Engineer: The target is a peptidoglycan binding-like domain-containing protein from Bacillaceae.

Target sequence: MVSIQKTLNSRYDAGLVEDGINGPKTQTALIKALQTELNKQFNKKLVVDGEWGAKTKAAIVTLEKGAKGNLTWILQASLYTEGYNPGSLDSVFGKGTEAALEKFQKAKKITADKKAGKASFAELFAA

Starting minibinder sequence: QSPFAKLSKEQKADVIFNLKNGMTRGEIYQALVQAAREANGDGDNPPVSEEQRELIEQVVKEIFQ

Predicted complex (target, then binder):
């Protein structure tokens, strides 16, 4: 948990207290990180406001096994904060991320296709 | 005929955008896969055909040769 907060601070200048507590500020920072990466990698032109709004929901892209990079790290961090340990938060969508995602999908009663798309991200950031 | 020339206007724009941001070969491949996915449908995870993936792979090879 502290390592997630440290990465959000160093990579996205989130200004979190690195206390290991998954609070509202940590969740807002994860959404801001997601919006930032969707803009950088996919030109989605989102307002980076930390709000799980209609434009952010529509901008979600699919992550699957073989994906690498900051969006994969955000998925891994979000799964971990939800209690689904992907293993190493290494930004690489491997077997550990796939297994944690499948467990999460089954628990949330969405299609357990092992692909993190609009449905999975909606459940990760549900209030 | 160049594999890049076979891309849609949106796919070409995504490649140019990604290159300007200094993205890796793998990141550009995944961006093109996502563009194809969005063109194929509006569902949660629209499928991308093996043929589309092969075309995208050839485009990436051409860009980074």
């Amino acid at each position: 948990m502290v390592s997630i907060q440290k990465t959000l601070n160093s990579r996205y200048d989130a200004g979190l207290v690195e206390d290991g507590i998954n609070g509202p500020k940590t969740q807002t920072a994860l959404i801001k990180a997601l919006q930032t990466e969707l803009n950088k990698q996919f030109n989605k032109k989102l307002v980076v406001d930390g709000e799980w709004g209609a434009k952010t929901k529509a901008a979600i892209v699919t992550l699957e096994k073989g994906a690498k990079g900051n969006l994969t790290w955000i998925l891994q961090a979000s799964l971990y904060t939800e209690g689904y340990n992907p293993g190493s938060l290494d930004s690489v969508f491997g077997k550990g991320t796939e297994a944690a995602l499948e467990k999460f999908q089954k628990a949330k009663k969405i299609t357990a296709d092992k692909k993190a798309g609009k449905a999975s991200f909606a459940e990760l950031f549900a209030a | 005929q160049s594999p890049f020339a076979k891309l849609s206007k949106e796919q070409k724009a995504d490649v140019i955008f990604n290159l300007k941001n200094g993205m890796t070969r793998g990141e550009i491949y995944q961006a093109l896969v996502q563009a194809a996915r969005e063109a194929n449908g509006d569902g949660d995870n629209p499928p991308v055909s093996e043929e589309q993936r092969e075309l995208i792979e050839q485009v990436v090879k051409e860009i980074f040769q």

Analyst: All the structures and binding effects here are computed predictions, not measurements.

Engineer: The first trial changes the binder's arginine 53 to asparagine. What is the impact on binding strength?

Analyst: Arg53 is in helix 3, with no assignable contacts because the starting design cannot be placed reliably on the target. Predicted binding strength is about the same. The variant's placement is also uncertain, and the starting design remains the parent, the one the next mutation is made on.

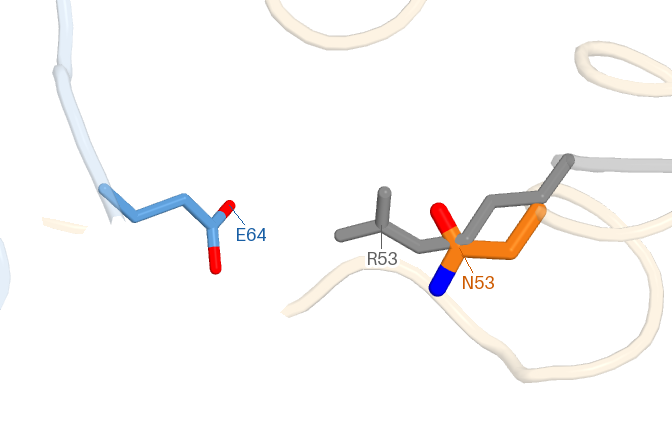
Arginine 53 to asparagine is shown with target Glu64, with the old side chain in gray, the new one in orange and the target's residues in blue. In every panel, a dashed line is a polar contact in that particular model; the text counts only contacts that most of the models share.

Engineer: What is the net effect of changing methionine 23 to asparagine?

Analyst: Met23 lies in the loop before helix 2, its contacts likewise unknown. A net gain in binding is predicted, and this variant becomes the parent. The binder now has a defined position, with Asn23 resting against target Lys40 and hydrogen bonding to its backbone. The short amide probably supplies an anchor that methionine's side chain cannot.

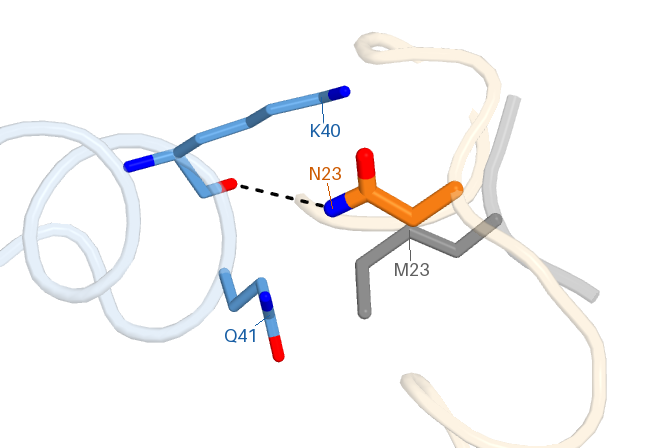
Methionine 23 to asparagine is shown with target Lys40 and Gln41.

Engineer: How does glycine 26 to aspartate compare with the parent?

Analyst: Gly26, in helix 2, just grazes target Lys68. The variant probably matches the parent and is not kept. Asp26 lies against Lys68 without forming a salt bridge, which may be why the charge adds nothing.

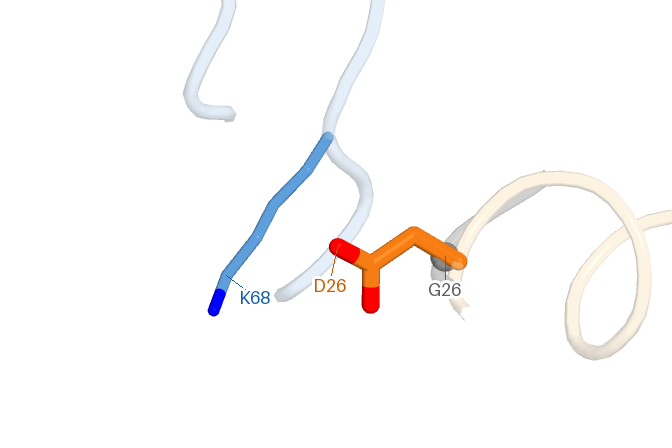
Glycine 26 to aspartate is shown with target Lys68.

Engineer: What does asparagine 45 to aspartate do to binding strength?

Analyst: Asn45, in a loop, sits against target Thr62 and Lys115, and hydrogen bonds to Thr62, Asp113 and the Lys115 backbone. Predicted binding strength increases, and the mutation is carried forward. Asp45 trades those hydrogen bonds for a salt bridge with Lys115, which seems to outweigh the like charge of target Glu64 nearby.

Shifts elsewhere may help too. Binder Asn21 meets target Lys40, and binder Glu27 meets target Gly69 and hydrogen bonds to the Asn70 backbone. Binder Arg37 and Asp44 escape the like charges of target Lys115 and Asp113, respectively, though Asp44 loses a hydrogen bond to the target's Ala119 backbone.

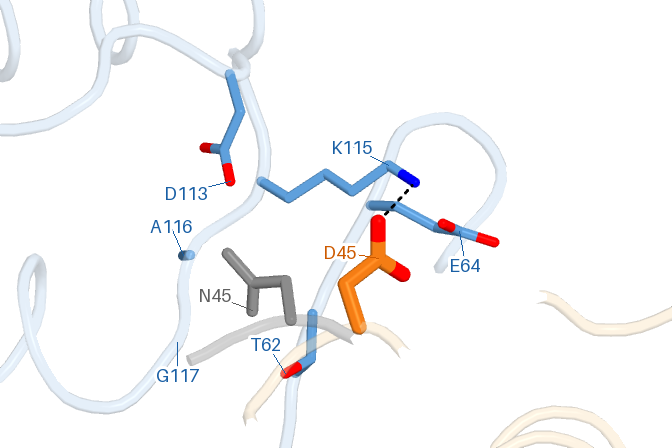
Asparagine 45 to aspartate is shown with target Thr62, Glu64, Asp113 and Lys115.

Engineer: On this parent, what is the net effect of glycine 26 to aspartate?

Analyst: Gly26 still only brushes target Lys68. A large net loss in binding is predicted. Asp26 again leans on Lys68, but binder Phe17, Asn21 and Glu27 lose their respective contacts with target Gln41, Lys40 and Gly69, and binder Asp45 nears the negative charge of target Asp113. This parent's fit apparently cannot absorb the added side chain, so a mutation that is neutral in one setting can be costly in another.

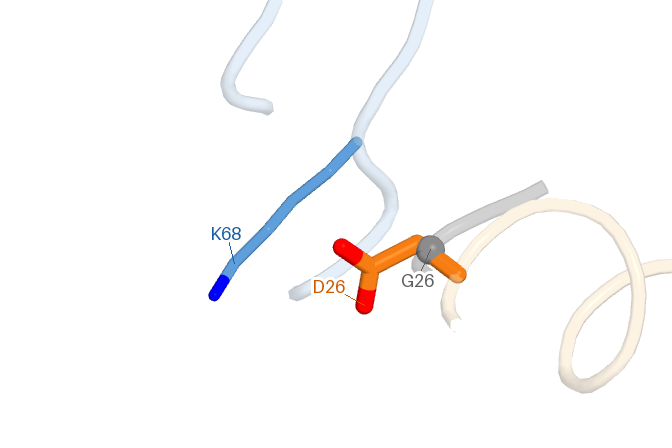
Glycine 26 to aspartate is shown beside target Lys68.

Engineer: How does glutamate 27 to glutamine fare against the parent?

Analyst: Glu27, in helix 2, touches target Gln41 and Gly69 and hydrogen bonds to Gln41 and the Asn70 backbone, though it lies near the like charge of target Glu37. The variant probably underperforms the parent by far. Gln27 stays against Gln41 but loses Gly69 and Asn70, while binder Asn21 and Asn23 stop resting on target Lys40. The carboxylate may be a better partner for that backbone, worth more than relief from the repulsion.

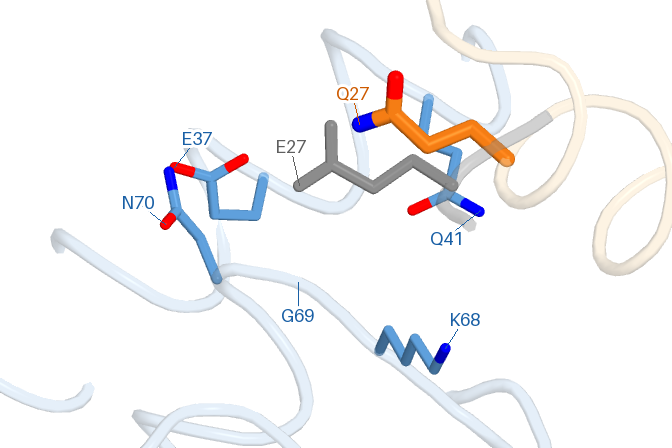
Glutamate 27 to glutamine is shown with target Glu37, Gln41, Gly69 and Asn70.

Engineer: What is the impact of alanine 31 to glutamine?

Analyst: Ala31, in helix 2, sits against target Phe42. Predicted binding strength decreases sharply. The binder no longer has a reliable placement, which suggests that a long polar side chain does not fit beside that ring.

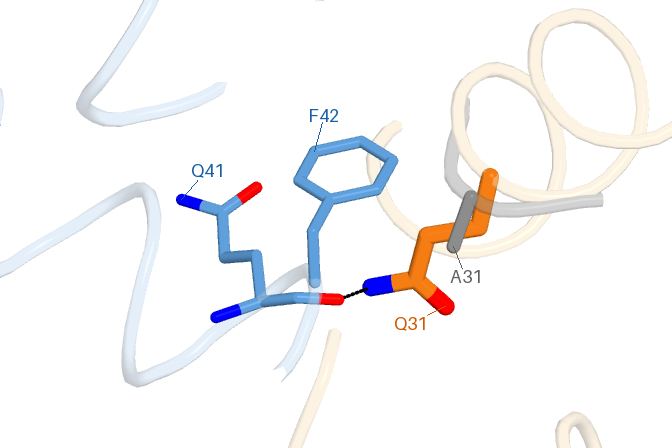
Alanine 31 to glutamine is shown with target Gln41 and Phe42.

Engineer: What is the net effect of phenylalanine 17 to aspartate?

Analyst: Phe17, in helix 1, lies across target Lys40, Gln41 and Asn43. The prediction is a large net loss in binding. No dependable complex emerges, probably because a small charged group cannot replace the ring's broad surface.

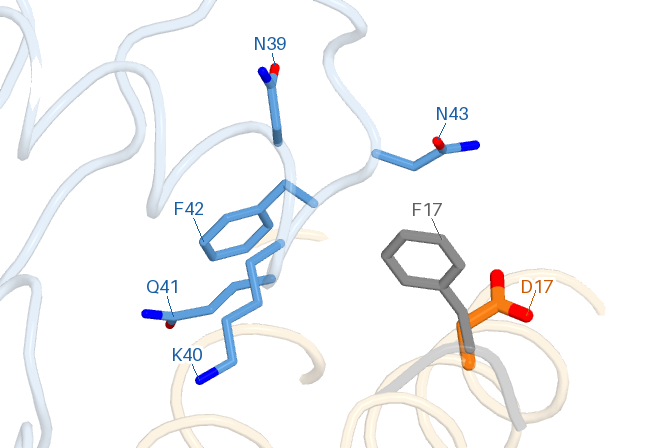
Phenylalanine 17 to aspartate is shown with target Asn39 through Asn43.

Engineer: How does alanine 31 to serine compare with the parent?

Analyst: Ala31 presents its methyl group to target Phe42. The variant probably underperforms the parent, though less severely than glutamine does. Ser31 keeps the contact, and binder Glu38 gains a salt bridge with target Lys44, so the contacts alone do not explain the loss. A hydroxyl may simply suit the aromatic surface less well.

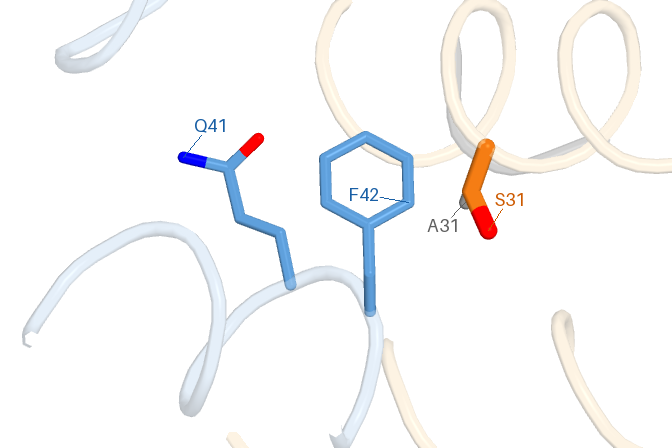
Alanine 31 to serine is shown with target Gln41 and Phe42.

Engineer: How does phenylalanine 17 to serine affect binding strength?

Analyst: The parent's ring covers target Lys40, Gln41 and Asn43. Computed binding strength falls steeply, and the binder's position becomes uncertain. Serine is uncharged, so losing the ring looks sufficient to do the damage.

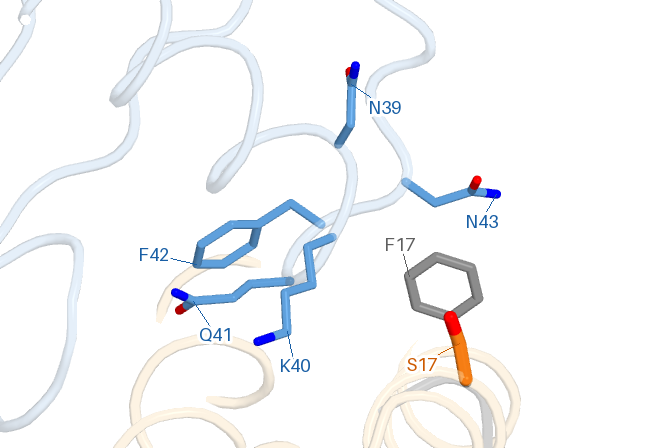
Phenylalanine 17 to serine is shown with target Asn39 through Asn43.

Engineer: What is the net effect of changing the binder's arginine 37 to histidine?

Analyst: Arg37, in helix 2, lies along target Thr62, hydrogen bonds to its backbone and forms a salt bridge with target Glu64. A large net loss in binding is expected. The variant has no trustworthy placement, perhaps because histidine is too short and too seldom charged to serve both partners.

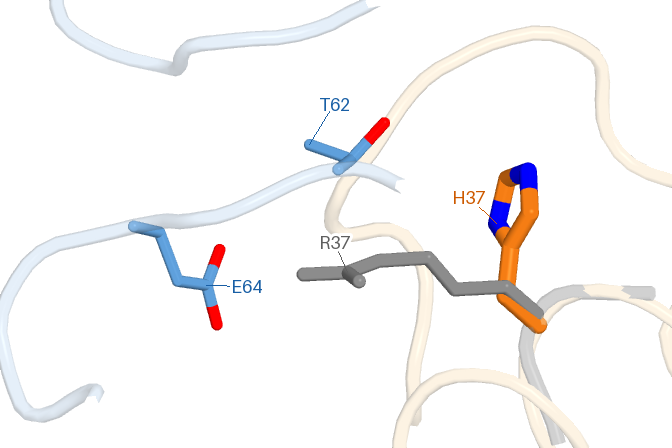
Arginine 37 to histidine is shown laid onto the parent's pose, with target Thr62 and Glu64.

Engineer: How does arginine 37 to glutamate measure up?

Analyst: Arg37 links target Thr62 and Glu64. The variant probably falls far short of the parent, and its binding arrangement is unresolved. Reversing the charge would plausibly turn attraction to Glu64 into repulsion.

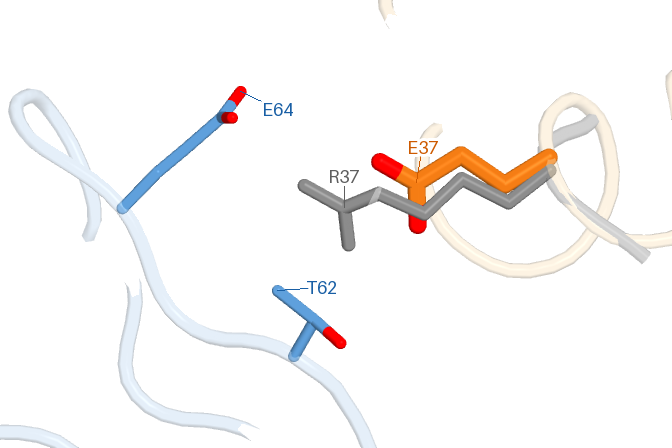
Arginine 37 to glutamate is shown laid onto the parent's pose, with target Thr62 and Glu64.

Engineer: What is the impact of arginine 37 to valine?

Analyst: The same contacts with target Thr62 and Glu64 are involved. Predicted binding strength decreases greatly, again without a settled complex. Valine's side chain can form neither a hydrogen bond nor a salt bridge. Together, these replacements suggest a need for arginine's combination of reach and positive charge.

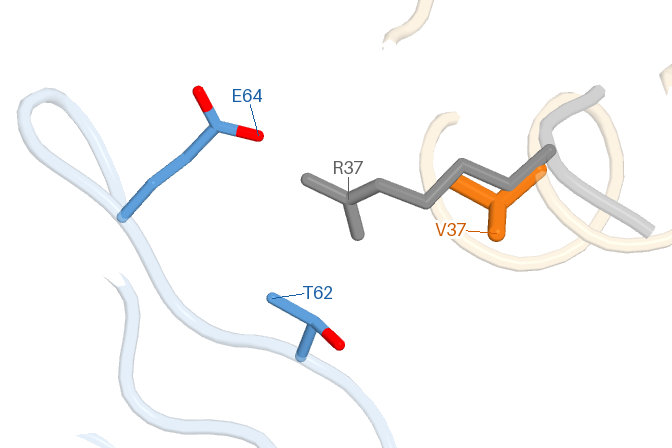
Arginine 37 to valine is shown with target Thr62 and Glu64.

Engineer: What is the net effect of phenylalanine 17 to arginine?

Analyst: Phe17 rests on target Lys40, Gln41 and Asn43. A large net loss in binding is predicted, and the binder cannot be positioned with confidence. Bulk alone seems insufficient, so the flat, nonpolar ring is probably what suits this patch.

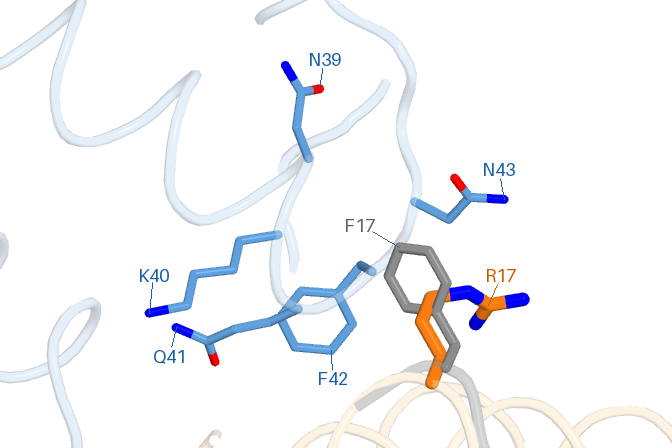
Phenylalanine 17 to arginine is shown with target Asn39 through Asn43.

Engineer: How does changing the binder's aspartate 44 to tyrosine compare with the parent?

Analyst: Asp44, in a loop, nestles against target Gly117 and Lys118 and hydrogen bonds to the Lys118 backbone, while its own backbone bonds to target Thr62. The variant probably underperforms the parent. Tyr44 loses those bonds and only skims target Thr62 and Asp113, perhaps because the ring is too large to tuck in.

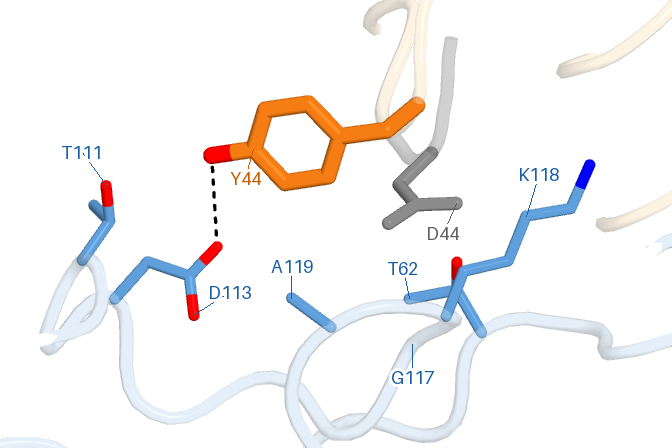
Aspartate 44 to tyrosine is shown with target Thr62, Asp113, Gly117 and Lys118.

Engineer: What does glutamine 30 to leucine do to binding strength?

Analyst: Gln30, in helix 2, touches target Ala67. Predicted binding strength increases greatly, making this variant the parent. Leu30 settles against target Phe42 and Leu63, probably covering a hydrophobic patch that the polar glutamine leaves unused.

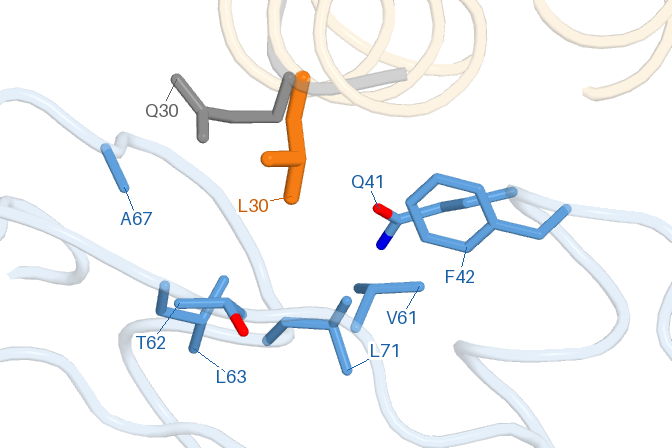
Glutamine 30 to leucine is shown with target Phe42, Leu63 and Ala67.

Engineer: What is the net effect of glutamate 27 to methionine?

Analyst: In this parent, Glu27 sits near target Glu37, touches Gln41 and Gly69, and hydrogen bonds to the Asn70 backbone. A large net loss in binding is predicted, with no reliable placement, so the parent stays. As with glutamine, removing the carboxylate probably costs the Asn70 bond, and a hydrophobic side chain does not compensate.

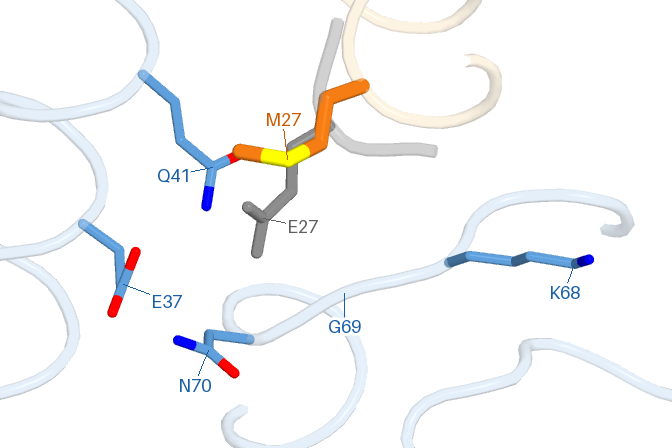
Glutamate 27 to methionine is shown with target Glu37, Gln41, Gly69 and Asn70.

Engineer: Which design ranks best overall?

Analyst: The one combining methionine 23 to asparagine, asparagine 45 to aspartate and glutamine 30 to leucine. It is predicted to bind far better than the start, with a confidently modelled interface.

Its sequence: QSPFAKLSKEQKADVIFNLKNGNTRGEIYLALVQAAREANGDGDDPPVSEEQRELIEQVVKEIFQ

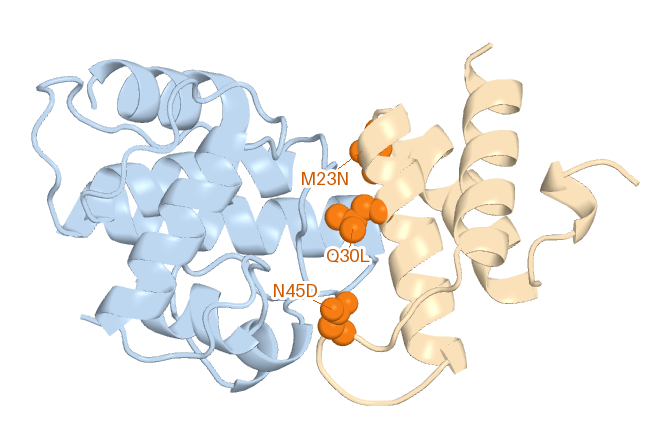
The whole final complex is shown with the target in pale blue, the binder in pale orange and the side chains that differ from the start as orange spheres.

Engineer: What does this target want from a binder?

Analyst: The predictions favor a nonpolar center: leucine at binder position 30 against target Phe42 and Leu63, a small alanine at 31 against Phe42, and phenylalanine's ring at 17 across target Lys40, Gln41 and Asn43.

Around it, they favor polar side chains that hydrogen bond to the target's backbone. Binder Asn23 reaches target Lys40, binder Glu27 reaches target Asn70, and binder Asp44 reaches target Lys118. They also favor complementary charges, with binder Arg37 pairing with target Glu64 while holding Thr62, and binder Asp45 pairing with target Lys115. Binder Asn18, Asn21, Gln34 and Arg53 make further contacts, whose worth in this design is untested.

The predictions argue against small or charged replacements at binder position 17, polar or larger ones at 31, aspartate at 26 once Asp45 is present, and a bulky ring at 44. They favor keeping the long positive side chain at 37 and the carboxylate at 27, even though the latter sits near a like charge.